Substitutions in a nanobody directed at a cupin type-2 domain

The site on this target, a cupin type-2 domain-containing protein from a Gammaproteobacteria bacterium, posed a mixed chemical problem. Hydrophobic side chains lay among basic strand residues and acidic loops, so a binder had to cover nonpolar surface while accommodating charges of both signs. All structures and binding effects described here were model predictions, not experimental findings.

Target sequence: MMTTPESLGNFVAFMDSTDIGQLFVPSSKREMRQLVPDYSQDEDGVDRVKVLMATPNLIVFEAFRPSGETDRMHMHKDHHSVAYQKEGRVRMTIGSETFEVAPGDTYHHPMGVKHRHKSLEDSVRIEVKYYPEGNAIESWNRLAASSN

Starting nanobody: EVQLLESGGGLVQAGDSLRLSCAASGRTEFVNIMGWFRQAPGKEREFVAAINFSGKKTYYADSVKGRFTISRDNAKNTVYLQMNSLKPEDTAIYYCAASLRSRSSVAPRLEGYKYWGQGTQVTVSS

Predicted structure:
């Protein structure tokens, strides 16, 4: 059973079974929510996200991270992700390689590969997380449960 | 871009209450910390209160603690400042401000806020 903190209500990006399996999601149904990665580098540092589409294996979301925000070097054992940079510049380290990601660029965080980024500007990305084990909602909700 | 519009200012007597509102419009979905600052004639703009996106963390200048309460309604993209027990020294132009940053250290700092309203006058007569 998934536990949702009572004080978080709709401001956190928790999902349940009614959020998956949609064939079409109009933009008017998208709500901005808070996503807090397990590895947030400060007490209040969180991504703000709109979940665009979710399936048992795939979550597509738009994320915003203000200038100066950074995360620690980390990796994910349960999913891969691919991201398209819509706005702003980010210094990105993936494995042993470091890149400056600009609007229009695409990058890949393979499962099990350490990565880290620093927003050089207010940044917006579209990201697809792929969960080979079909546990997308459970994995996502663990991220969303992270707190200050 | 984000536009901020304050309302609720006016002329009141010492001891009275006022509630200021600040409606945010434009690209508001990524706004995080919102705050209130004030500027009296001949003085620098000073921090009054701020609130984070979830509303769980609030910040107040020492001069207003216990008298002012900040709150927000994310469904309306609006932040409020309830000002009780007003004093003549609260007389100022009150500015709403918004930051895209989430860090608590940003809350009292002018330079952490990217967007500013036009201000609303609060005058407290003795």

Residues are numbered sequentially along each chain, not by an antibody scheme. In the starting model, the binder's CDR1 placed F30 against target M32, F64 and V124, while its R27 and E29 formed salt bridges with target E87 and K50, respectively. CDR2 lay against target F11 and R48, and CDR3 reached target P66, E69 and D122. Every substitution was made in the binder, and each variant was built from and compared with the best design so far, the incumbent.

(1) The model indicated that E29D, V31K and L100I greatly weakened the interface. The variant could not be placed reliably and was discarded. In the incumbent, binder E29 and V31 hydrogen-bonded through their backbones to target R48, and binder L100 rested on target F64 and P66. A shorter acid may have fallen short of target K50, or the new lysine may have been repelled by R48, but the causes could not be separated.

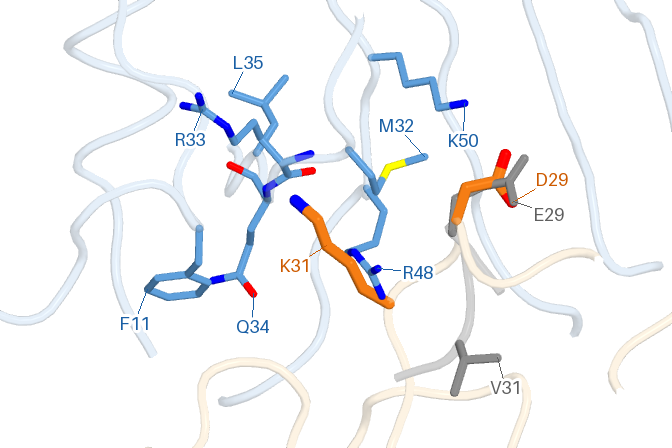
E29D and V31K overlaid on the earlier design's pose near target M32, R48 and K50, with old side chains in gray, new ones in orange and target residues in blue. Throughout, dashed lines are the polar contacts of just the one model drawn; the discussion ignores those that don't recur across predictions.

(2) The predicted outcome of F30Y, in CDR1, was a more stable complex. Tyrosine kept the contacts with target M32, F64 and V124 and added a hydrogen bond to target E62, while binder R103 gained a salt bridge with target E69. The hydroxyl probably helped by reaching a polar partner without sacrificing the ring's nonpolar contacts. This variant became the incumbent.

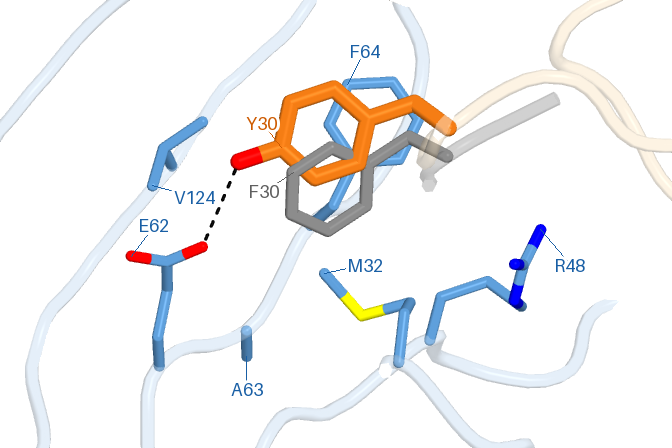
F30Y with target M32, E62, F64 and V124.

(3) According to the model, Y30S likely diminished binding severely. No dependable binding arrangement emerged, and Y30 was kept. Serine retained a hydroxyl but lacked the ring that had covered target M32, F64 and V124 and carried that hydroxyl out to target E62. This isolated change suggested that position 30 needed a large side chain.

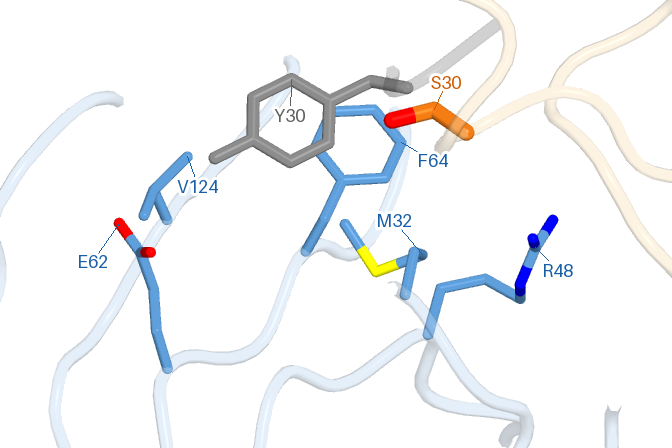
Y30S with target M32, E62, F64 and V124.

(4) Y30F, K56R and V106L were predicted to weaken the interface. Binder F30 lacked the bond to target E62 and shifted toward target P66 and D122–V124. In CDR2, position 56 exchanged target L8 for Y39, while position 106 in CDR3 made no lasting contact with either side chain. Binder E29 also lost its salt bridge to target K50, and binder F53 left target F11. These losses may together have accounted for the decline, and the incumbent stood.

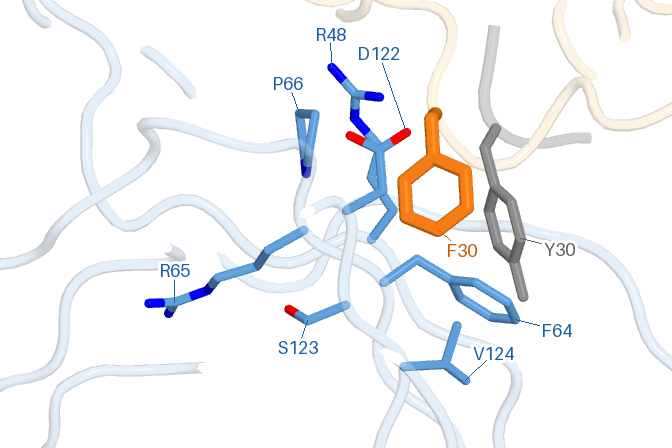
Y30F with target F64, P66, D122 and V124.

(5) The computed effect of F53Y, K56R and R101Y was to stabilize the complex. In CDR2, Y53 kept the phenylalanine's contacts with target F11, Q34 and R48, and R56 lay against target L8 as lysine had. In CDR3, Y101 gave up a salt bridge with target E69 but lay along target P66, S67 and E69, hydrogen-bonding to the S67 backbone. That broader contact may have helped, although no substitution was tested alone here. All three entered the incumbent.

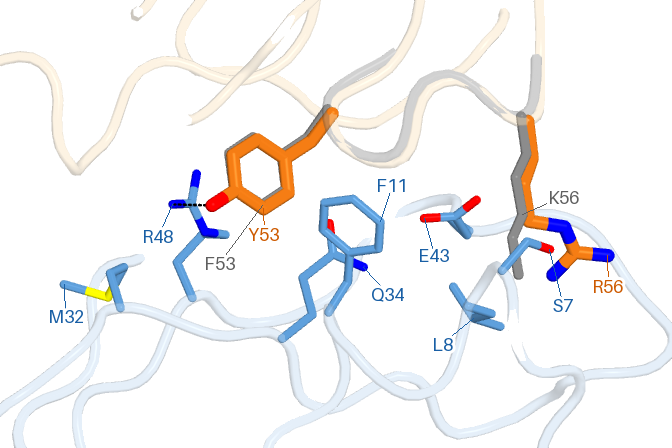
F53Y and K56R with target L8, F11, Q34 and R48.

(6) Judging from the model, Y30F, L100S and G112E likely enhanced binding. The binder shifted, and its F30 left target M32 and E62 to lie against F64–P66 and D122–V124. In CDR3, S100 only grazed the target where leucine had rested on target F64, and E112 made no persistent contact. Binder N32 and N52 gained hydrogen bonds to target R48 and the D42 backbone, respectively, and binder E29 escaped the like charge of target E62. A salt bridge from binder K57 to target D42 was lost, as was the contact of binder Y101 with target P66. Since Y30F had also appeared in the weaker variant 4, the gain plausibly reflected the repositioning as a whole. This variant became the incumbent.

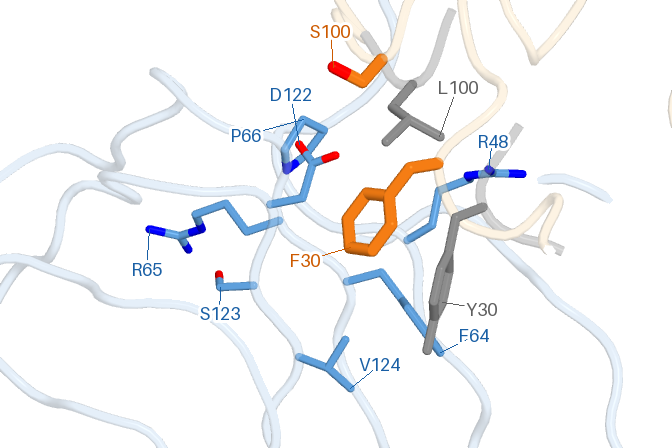
Y30F and L100S with target F64, P66, D122 and V124.

(7) In the model, E29R, V31S and K57I weakened the interface drastically. The variant had no credible placement and was set aside. Arginine brought positive charge to a CDR1 segment whose backbone had bound target R48, and isoleucine could not preserve the salt bridge from binder K57 to target E43. Either could have been costly, and the contribution of V31S was unresolved.

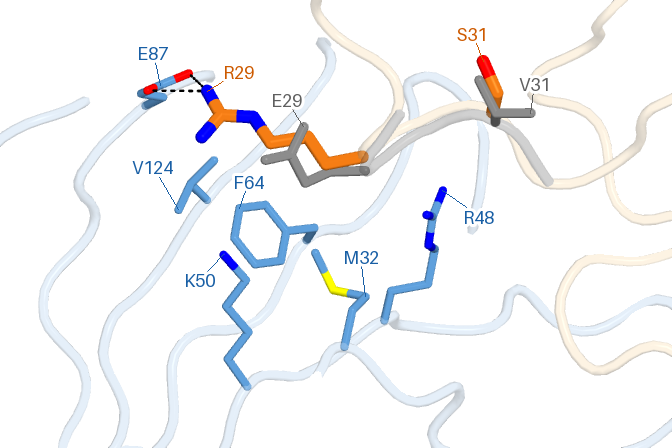
E29R and V31S with target M32, R48, K50 and F64.

(8) The expected outcome of E29D, Y53F and S100P was a less stable complex. Binder D29 preserved the glutamate's contacts, and P100 lost only a marginal contact. Binder F53 spread over target M32–Q34 and kept a backbone hydrogen bond to target D44, but lost the tyrosine's hydrogen bond to target R48. The missing hydroxyl was a plausible cause, as was stiffening of CDR3 by proline. The incumbent was retained.

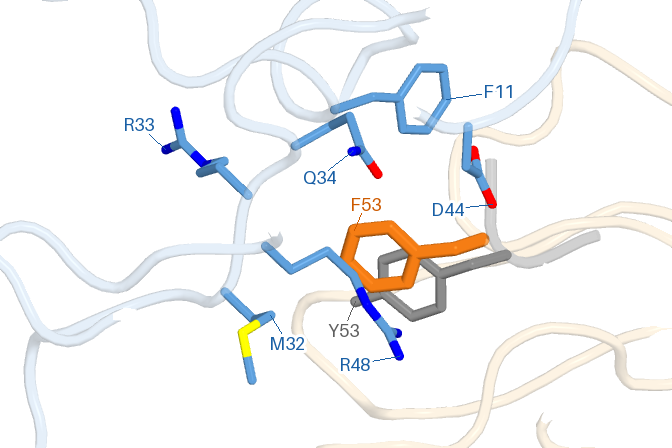
Y53F with target M32, Q34, D44 and R48.

(9) From the model's assessment, E29S, Y53W and R103K likely diminished binding sharply. The binder moved, and its S29 no longer touched target M32. Binder W53 covered target F11 and M32–Q34 but lost the hydrogen bonds to target D44 and R48, while binder N52 and S54 lost bonds to the target's acidic D42–D44 loop. Binder K103 kept neither the arginine's contact with that loop nor its salt bridge to target E69. Additional ring surface apparently could not offset these losses, and nothing was carried forward.

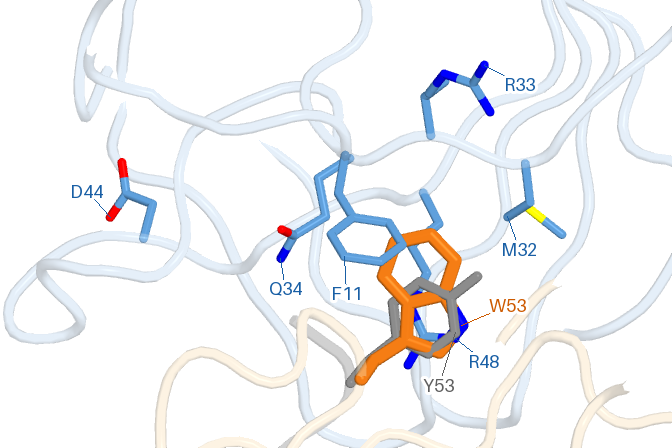
Y53W with target F11, M32, Q34, D44 and R48.

(10) The model predicted that R56K alone weakened the interface. Binder R56 had lain against target L8 and D42 and hydrogen-bonded to the target E43 backbone, whereas lysine touched only target F11. Because charge was conserved, the reach and hydrogen-bonding capacity of the guanidinium group probably mattered in this pose. R56 was kept.

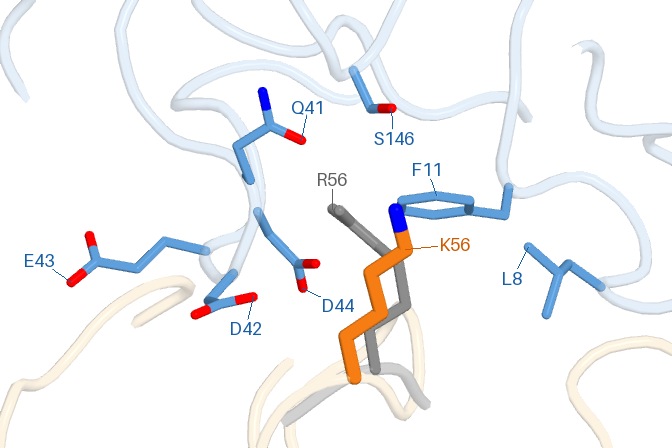
R56K with target L8, F11, D42 and E43.

(11) The modelled result of N32L, Y53F and S102G was a greatly destabilized complex. Binder L32 and F53 still touched target R48, but neither hydrogen-bonded to it as their predecessors had. Binder G102 lost the serine's bond to target E69, and binder N52, R56 and R103 each lost contact with part of the acidic loop. Nonpolar contact seemed a poor replacement for these polar interactions, and the incumbent remained.

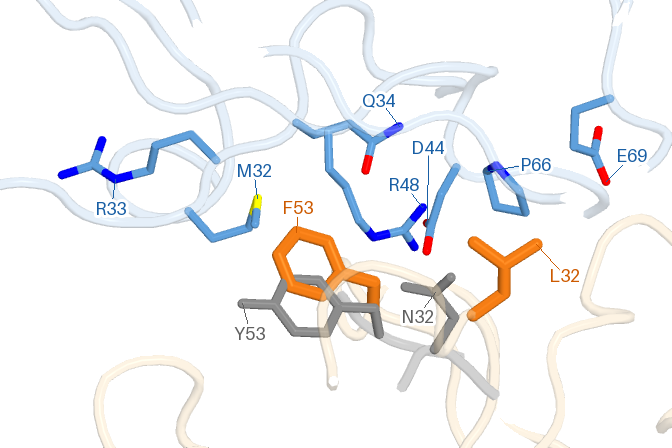
Y53F and N32L with target D44, R48 and P66.

(12) By the model's account, Y53Q, R56Y and S102N likely reduced binding considerably. The pose changed, with binder N52, Q53 and S54 bonding to target D38, and binder Y56 moving to target P5 and Y39. Binder N102 lost the hydrogen bond to target E69, and binder F30 left target V124. The new bonds apparently did not compensate for CDR2 leaving target D42–D44. The variant was not adopted.

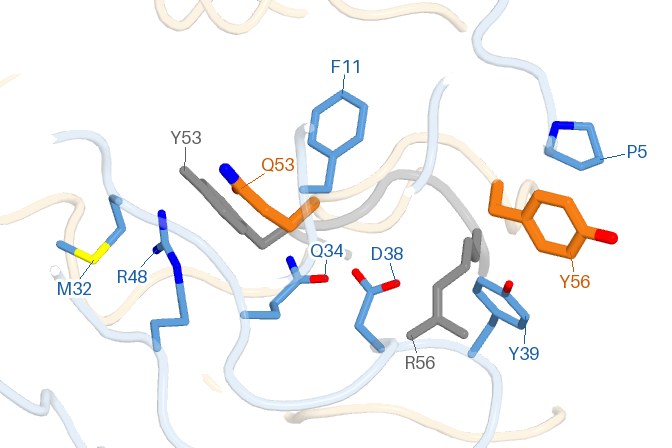
R56Y and Y53Q with target P5, Q34, D38, Y39 and R48.

(13) F30L, N52G and K57T were computed to weaken the interface severely. The model found no trustworthy pose, so the incumbent stayed. The substitutions removed the ring lying between target F64 and V124, the amide bonded to the target D42 backbone, and the charge paired with target E43. Their individual costs were unknown.

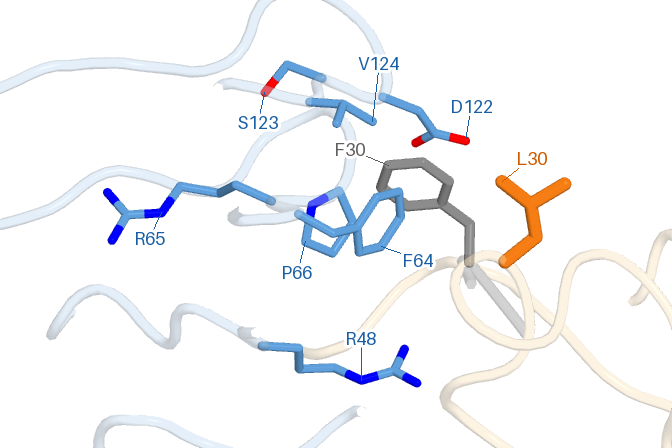
F30L with target F64, P66 and V124.

(14) The predicted consequence of Y53F, S54N and R56K was a far less stable complex. Binder F53 lost the hydrogen bonds to target D44 and R48, binder N54 bonded to target Q34 instead of D44, and binder K56 made no sustained contact. Binder N52 also let go of the acidic loop. Individually conservative changes thus appeared to dismantle the CDR2 network together, and none was kept.

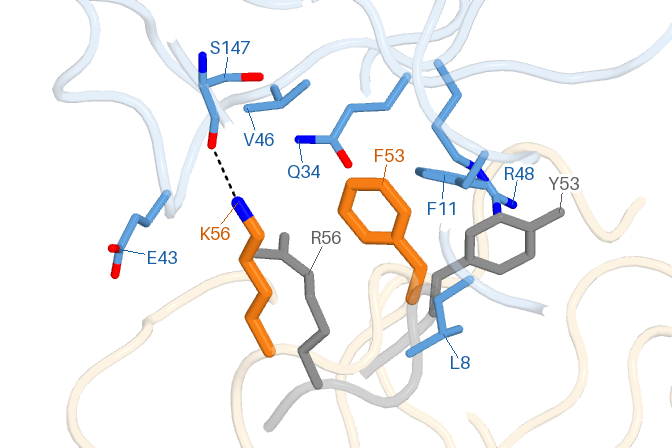
R56K and Y53F with target L8, F11, Q34, E43 and R48.

(15) On the model's evidence, Y53G, R103G and S105Y likely diminished binding greatly. The variant could not be positioned with confidence and was dropped. The glycines removed side chains that had engaged target R48 and E69 and may have loosened both loops. Tyrosine added bulk where binder S105 had only brushed target E43. No single cause could be assigned.

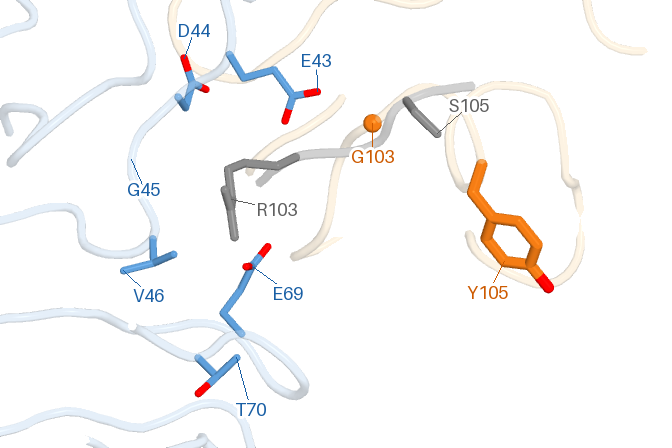
R103G and S105Y overlaid on the earlier design's pose near target E43, D44 and E69.

Variant 6 was the best design overall, differing from the start by F53Y, K56R, L100S, R101Y and G112E. It was predicted to bind far better than the starting nanobody, with moderate confidence in the modelled interface.

Final nanobody: EVQLLESGGGLVQAGDSLRLSCAASGRTEFVNIMGWFRQAPGKEREFVAAINYSGRKTYYADSVKGRFTISRDNAKNTVYLQMNSLKPEDTAIYYCAASSYSRSSVAPRLEEYKYWGQGTQVTVSS

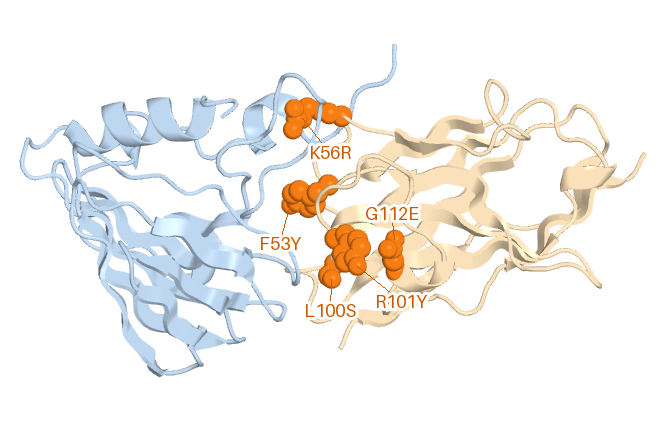
The final complex, with the target in pale blue, the binder in pale orange and side chains differing from the start as orange spheres.

Overall, the predictions favored an aromatic ring at binder position 30 against target F64 and V124, with tyrosine or phenylalanine depending on the surrounding substitutions. Around target R48, they favored backbone bonds from binder E29 and V31 and hydrogen-bonding side chains at N32 and Y53. The target's acidic D42–D44 loop was best met by small polar residues at binder positions 52 and 54, arginine at 56 and a positive charge at 57. Binder S102 and R103 engaged target E69, and binder R27 paired with target E87. The predictions disfavored serine at 30 and lysine at 56, both tested alone. Less directly, they argued against adding positive charge near target R48, replacing Y53, or trading the hydrogen bonds to the acidic loop for nonpolar contact.